Engineer: The target is a DUF4326 domain-containing protein from a Poribacteria bacterium.

Target sequence: MQTLRSDTDTLHTSDDGRYTIRVVKRQRTKPLPDGARYVGRPTALGSRFKLKDASDEARAATISTFAEDFADEGAWEPKRAERVAELLAELRETGELTLACWCAPKACHADVISEYLLTRA

Starting binder: SIEKLIKKIMKSDYLTEKLVDKTDKYYGGKLDWEMLSPKEIDKYFKEFLKKNPKDYKKLEKKLKAQ

Modelled complex:
């Protein structure tokens, strides 16, 4: 997975270039792009691990904890499994997804989700 | 009840997103969603719906239309 961060978005691309996932920041002054999928709390793909403070260290630790939790697919609630399957199917069919969270372009749990999906597309 | 409505809404990512949007607007964009625990989010959802009966009814209608 290749990752490019801009001022507004994070773009993840599969190694073969066939699939892309864009992570956009949910902004209060602008509507989300059509088709954007909110993946923040308390949706099915929301991290249950709150950010402790604004430091880069806390952000990295929170993301690492989510990555360990997300890697345990056998522990996923049914709604998470269903949502992952839906997103993977959309990615395979269209070649692209847009995910929205409050954190982009900063690193966030949506980057973990993006890697999972792109590895399996 | 409000609690029952929230539980039903949270089965749908689409409706959950709408509730997040409405709650965020109600609090003037001051909520830091990344730093809120699940319990804190539930509390803000309850307060928003309790104070905004028109939004309660609109969300209830959308849930029934599914």

Analyst: All structures and outcomes here are model predictions, not measurements, and real binding may differ.

Engineer: Should I expect D24F/S37V to leave binding intact, or change it?

Analyst: Change it for the worse, by the prediction. In binder helix 2, F24 packs against target R28 and W102 but gives up aspartate's salt bridge to R28. Loop residue V37 packs against target K50. The extra packing may not repay the lost charge pair, though the substitutions aren't separated. The starting design remains the running best.

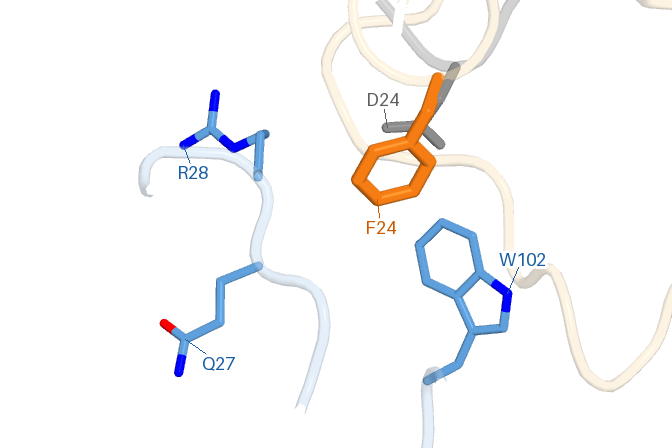
D24F near target R28 and W102, with the old side chain gray, the new one orange and target residues blue. These views use one predicted model apiece and draw its polar contacts as dashes; a bond that most other predictions lack is treated as absent in the text.

Engineer: Does the E17K/D21S variant bind more tightly than the running best?

Analyst: No, predicted binding is far weaker, with no reliable placement on the target. In helix 2, E17 originally lies against target Y38 and D21 pairs with target R26. Removing acids and adding lysine plausibly suits this arginine-bearing surface poorly.

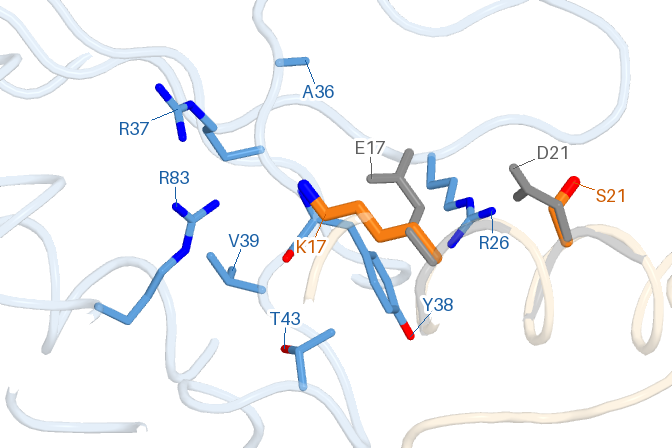
E17K/D21S laid onto the earlier pose, near target R26 and Y38.

Engineer: If I introduce M10K, does binding go down?

Analyst: No, it is predicted to go up. This helix 1 position still packs against target P42 and adds a backbone hydrogen bond to target K79. That bond doesn't require lysine, so the side chain's role is unclear. M10K joins the running best.

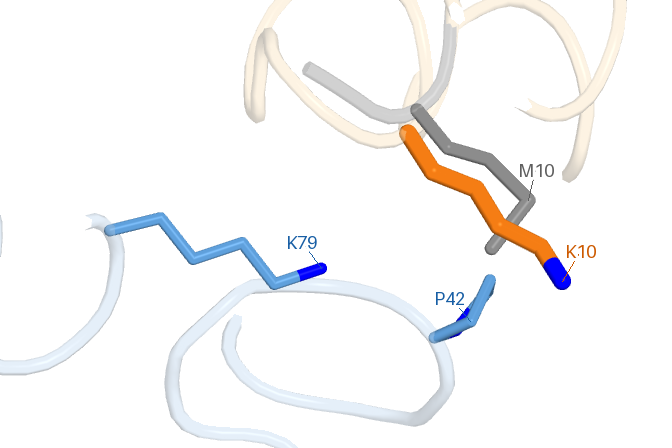
M10K with target P42 and K79.

Engineer: Would you expect I41Y to destabilise the complex?

Analyst: Yes, likely severely. In helix 3, tyrosine keeps isoleucine's contact with target R41 and adds P42, but binder W33 and E34 lose their backbone hydrogen bonds to R41. The larger ring may push that binder loop out of place.

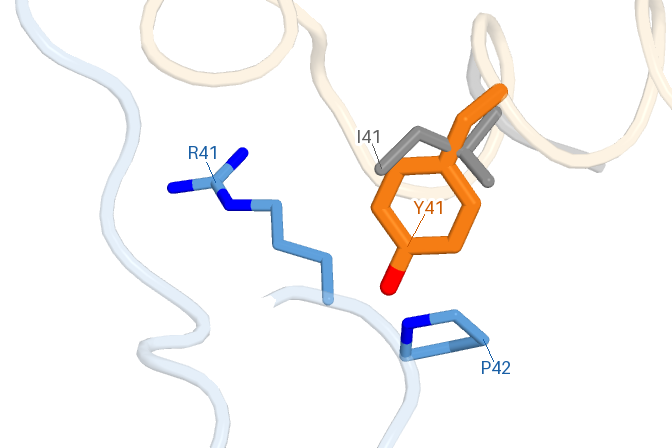
I41Y with target R41 and P42.

Engineer: Does E34A change binding or leave it intact?

Analyst: It changes for the worse in the model. Alanine preserves this loop position's backbone hydrogen bonds to target R41 and L51, but loses the salt bridge to R59 and packing against C103. That suggests the side chain contributes too.

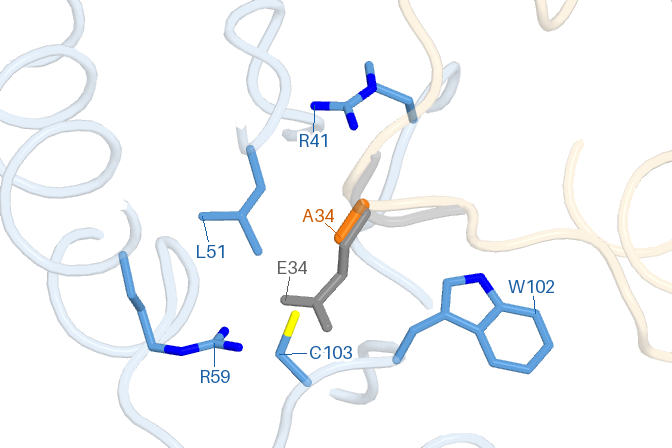
E34A with target R41, L51, R59 and C103.

Engineer: Is D13L a tighter binder than the running best?

Analyst: No, it is predicted to be much weaker. D13, in helix 2, hydrogen-bonds to the backbone of target A44 and pairs with R83. Leucine can do neither and keeps only the packing against T43, so polar chemistry seems important here.

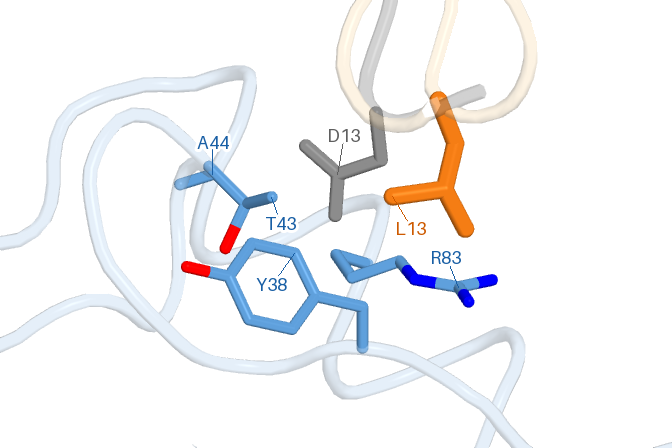
D13L with target T43, A44 and R83.

Engineer: With E34M, does binding go down?

Analyst: Yes, predicted binding drops. Methionine retains packing against target L51 and C103 and adds W102, but cannot pair with R59. Length without charge appears insufficient.

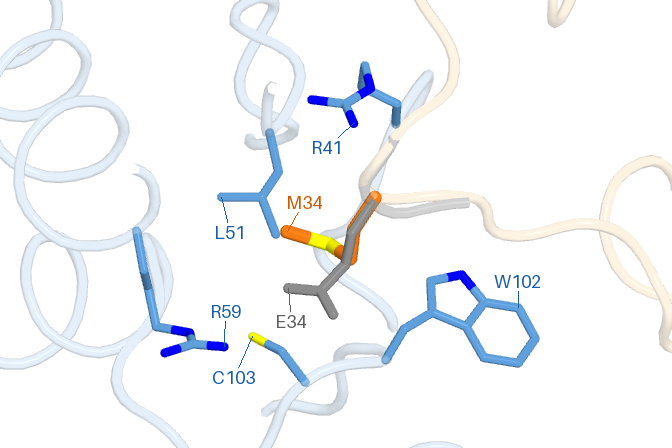
E34M with target L51, R59, W102 and C103.

Engineer: Would E34D destabilise the complex?

Analyst: Yes, that is the expectation. Aspartate keeps the charge, yet the contacts with target R59 and C103 disappear. It is one carbon shorter, so this position probably needs both charge and reach.

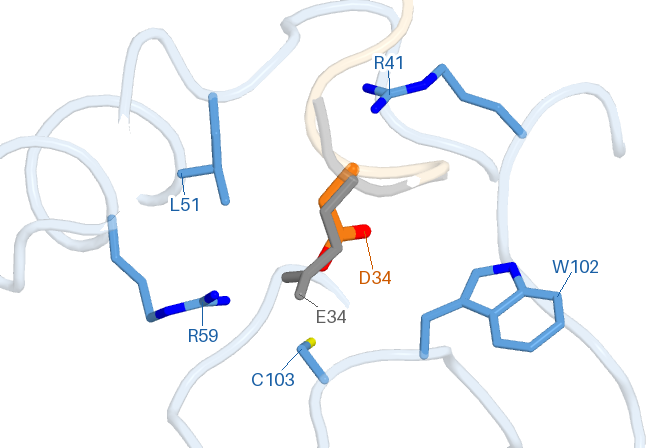
E34D with target L51, R59 and C103.

Engineer: Should I expect W33M to alter binding?

Analyst: Yes, greatly for the worse in the prediction. This loop position still touches target W102 and bonds to R41 through its backbone, so its own contacts don't explain the drop. Elsewhere, binder D32 replaces D24 as partner to target R28, and binder M35 leaves target L51. Tryptophan's bulk may hold the loop in shape.

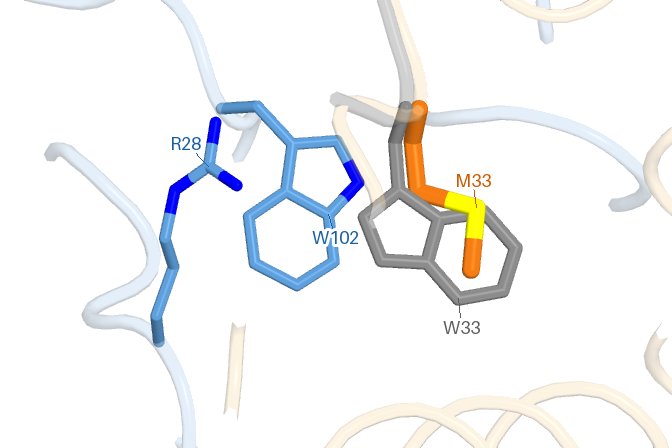
W33M with target R28 and W102.

Engineer: Does D21N/P38N bind more tightly than the running best?

Analyst: Yes, it is predicted to. N21 exchanges the salt bridge to target R26 for a hydrogen bond. In helix 3, N38 keeps proline's contact with target R41 but loses R48, while binder I41 regains target P42. These contacts don't clearly explain the gain, and neither substitution can take sole credit. Both are carried forward.

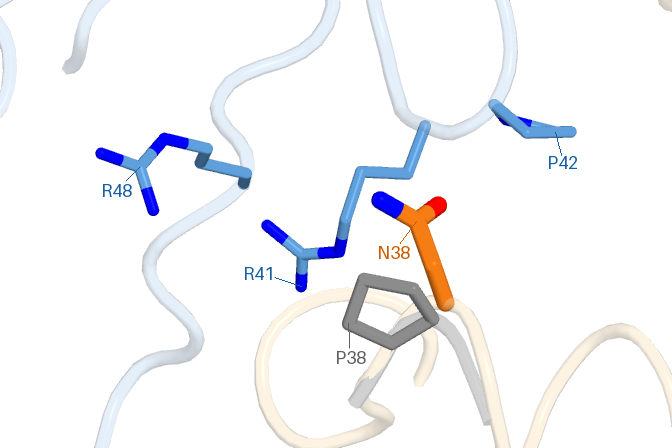
P38N with target R41, P42 and R48.

Engineer: If I introduce K10F/E34S, does binding fall?

Analyst: Yes, sharply in the model. F10 still packs against target P42 and makes a backbone bond to K79. S34 loses target R59, W102 and C103, and binder E40 loses its salt bridge to target K50. This fits the earlier results at position 34, though F10 may contribute.

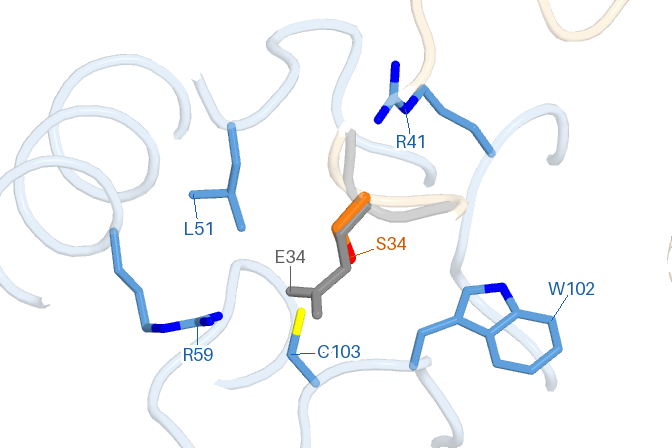
E34S with target R59, W102 and C103.

Engineer: Would you expect N21F to destabilise the complex?

Analyst: No, the complex is likely stabilised. In place of a hydrogen bond to target R26, the ring packs against R26, T29, K30 and P31. Binder E17 also gains a salt bridge to R26 and contact with target L32. The ring probably covers this target loop better while a neighbouring acid meets its charge. F21 enters the running best.

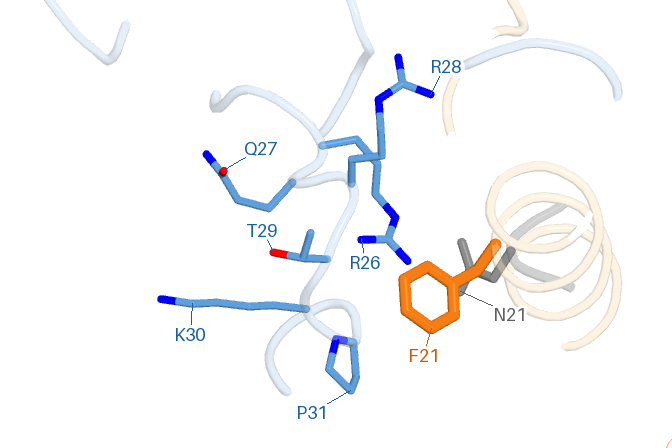
N21F with target R26, T29, K30 and P31.

Engineer: Does D13F/T16M leave binding intact?

Analyst: No, the prediction is much worse. F13 rests against target R83 without a salt bridge and loses T43 and A44. M16, also in helix 2, keeps target P42 but loses T43. Losing aspartate's polar contacts is a plausible cause, as with leucine, but M16 may share responsibility.

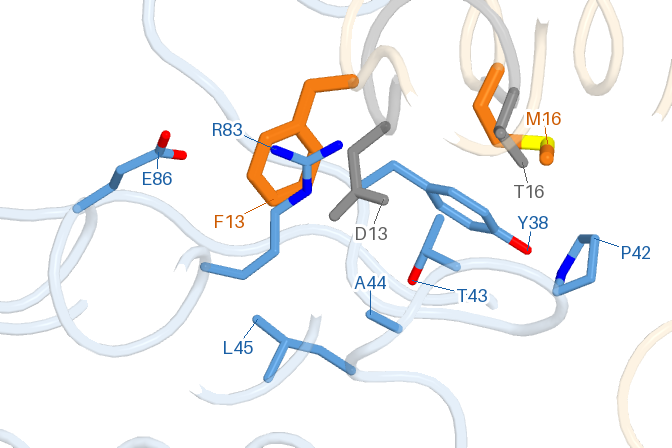
D13F/T16M with target P42, T43, A44 and R83.

Engineer: On the present running best, does E34M bind more tightly?

Analyst: No, predicted binding is again weaker. The added packing against target W102 comes without the R59 salt bridge, and binder E40 also parts from target K50. The preference for glutamate holds in this background.

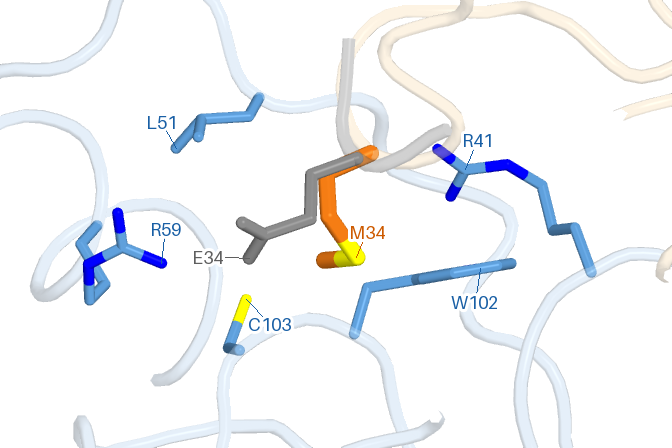
E34M with target R59, W102 and C103.

Engineer: If I introduce E17R, does binding go down?

Analyst: Yes, it is expected to drop. Arginine keeps target Y38 but loses L32 and the salt bridge to R26, which it probably repels. Binder F21 also shifts from target T29 and K30 toward L32, Y38 and W102.

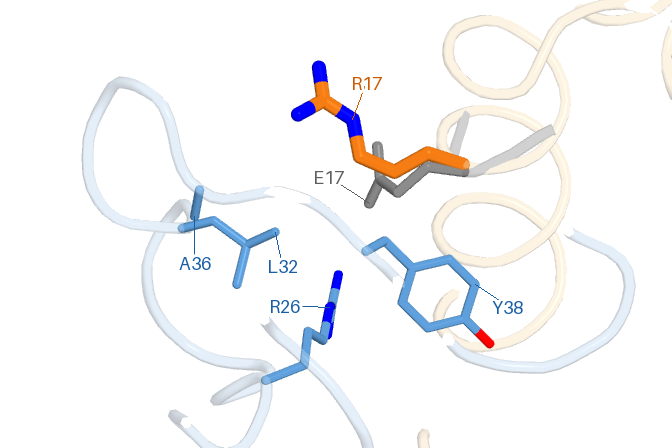
E17R with target R26, L32 and Y38.

Engineer: Would D13F/E17D destabilise the complex?

Analyst: Yes, likely by a lot. F13 packs against target R37, L45, R83 and L87 but loses the A44 hydrogen bond and R83 salt bridge. D17 still pairs with target R26, although it loses Y38. The broader packing apparently doesn't compensate, but D17's share is unknown.

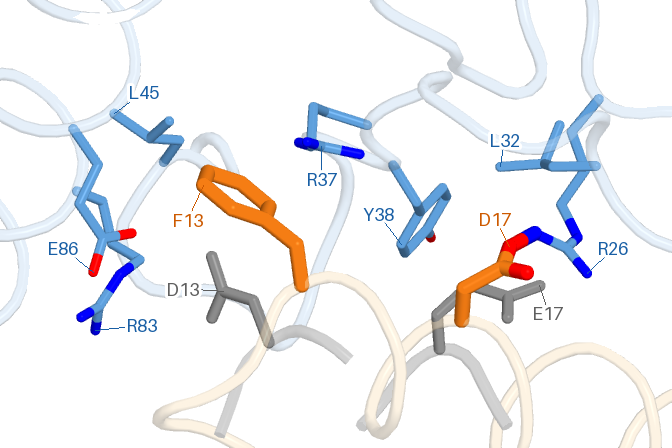
D13F/E17D with target R26, R37, Y38, L45 and R83.

Engineer: Should I expect M35W/E40L to change binding?

Analyst: Yes, heavily for the worse in the model. Loop residue W35 retains target L51, D53 and A54 and adds K52. In helix 3, L40 loses glutamate's salt bridge to target K50 and finds no lasting partner. Either the lost charge or the bulkier loop residue could be responsible.

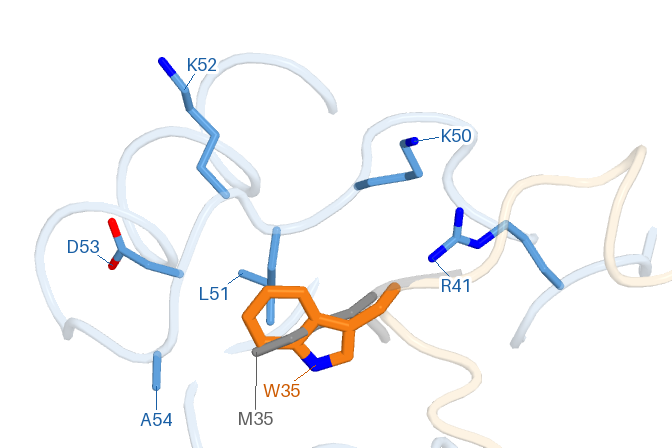
M35W with target L51, K52, D53 and A54.

Engineer: Does F21D/Y27F bind more tightly than the running best?

Analyst: No, predicted binding is weaker. D21 pairs with target R26, but the ring's packing disappears, as does binder E17's salt bridge to R26. Position 27, in helix 2, makes no stable target contact with either residue. Losing F21 is the likelier cause, though it isn't isolated.

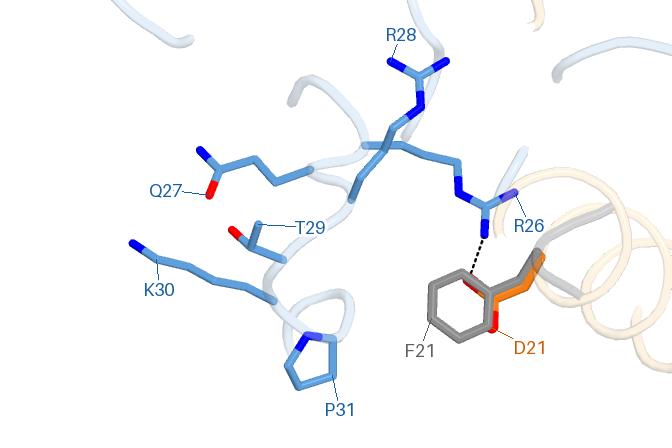
F21D with target R26, T29, K30 and P31.

Engineer: Which design comes out best overall?

Analyst: The one carrying M10K/D21F/P38N. It is predicted to bind far better than the start, with a confidently modelled interface.

Final binder: SIEKLIKKIKKSDYLTEKLVFKTDKYYGGKLDWEMLSNKEIDKYFKEFLKKNPKDYKKLEKKLKAQ

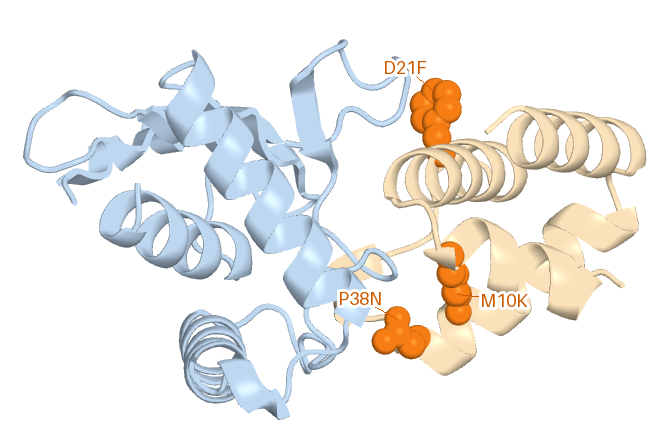
The final complex, with the target pale blue, the binder pale orange and side chains that differ from the start as orange spheres.

Engineer: What does this target want from a binder?

Analyst: The predictions favor acids placed against its basic residues: binder D13 at target R83 and the A44 backbone, E17 at R26, and the long E34 at R59. Binder D24 at target R28 and E40 at K50 fit that pattern, though neither is changed alone.

They also favor an aromatic ring at binder position 21 against the target loop from R26 to P31, bulky W33 beside target W102, and isoleucine over tyrosine at binder position 41, where the loop's backbone bonds to target R41 appear to need room. K10 is favored over methionine, while N38 is supported only as part of a pair.

They argue against hydrophobic replacements at 13, a shorter or neutral side chain at 34, and positive charge at 17. Extra packing tends not to pay when a salt bridge is lost, and with F21, another binder residue takes up the pairing with target R26.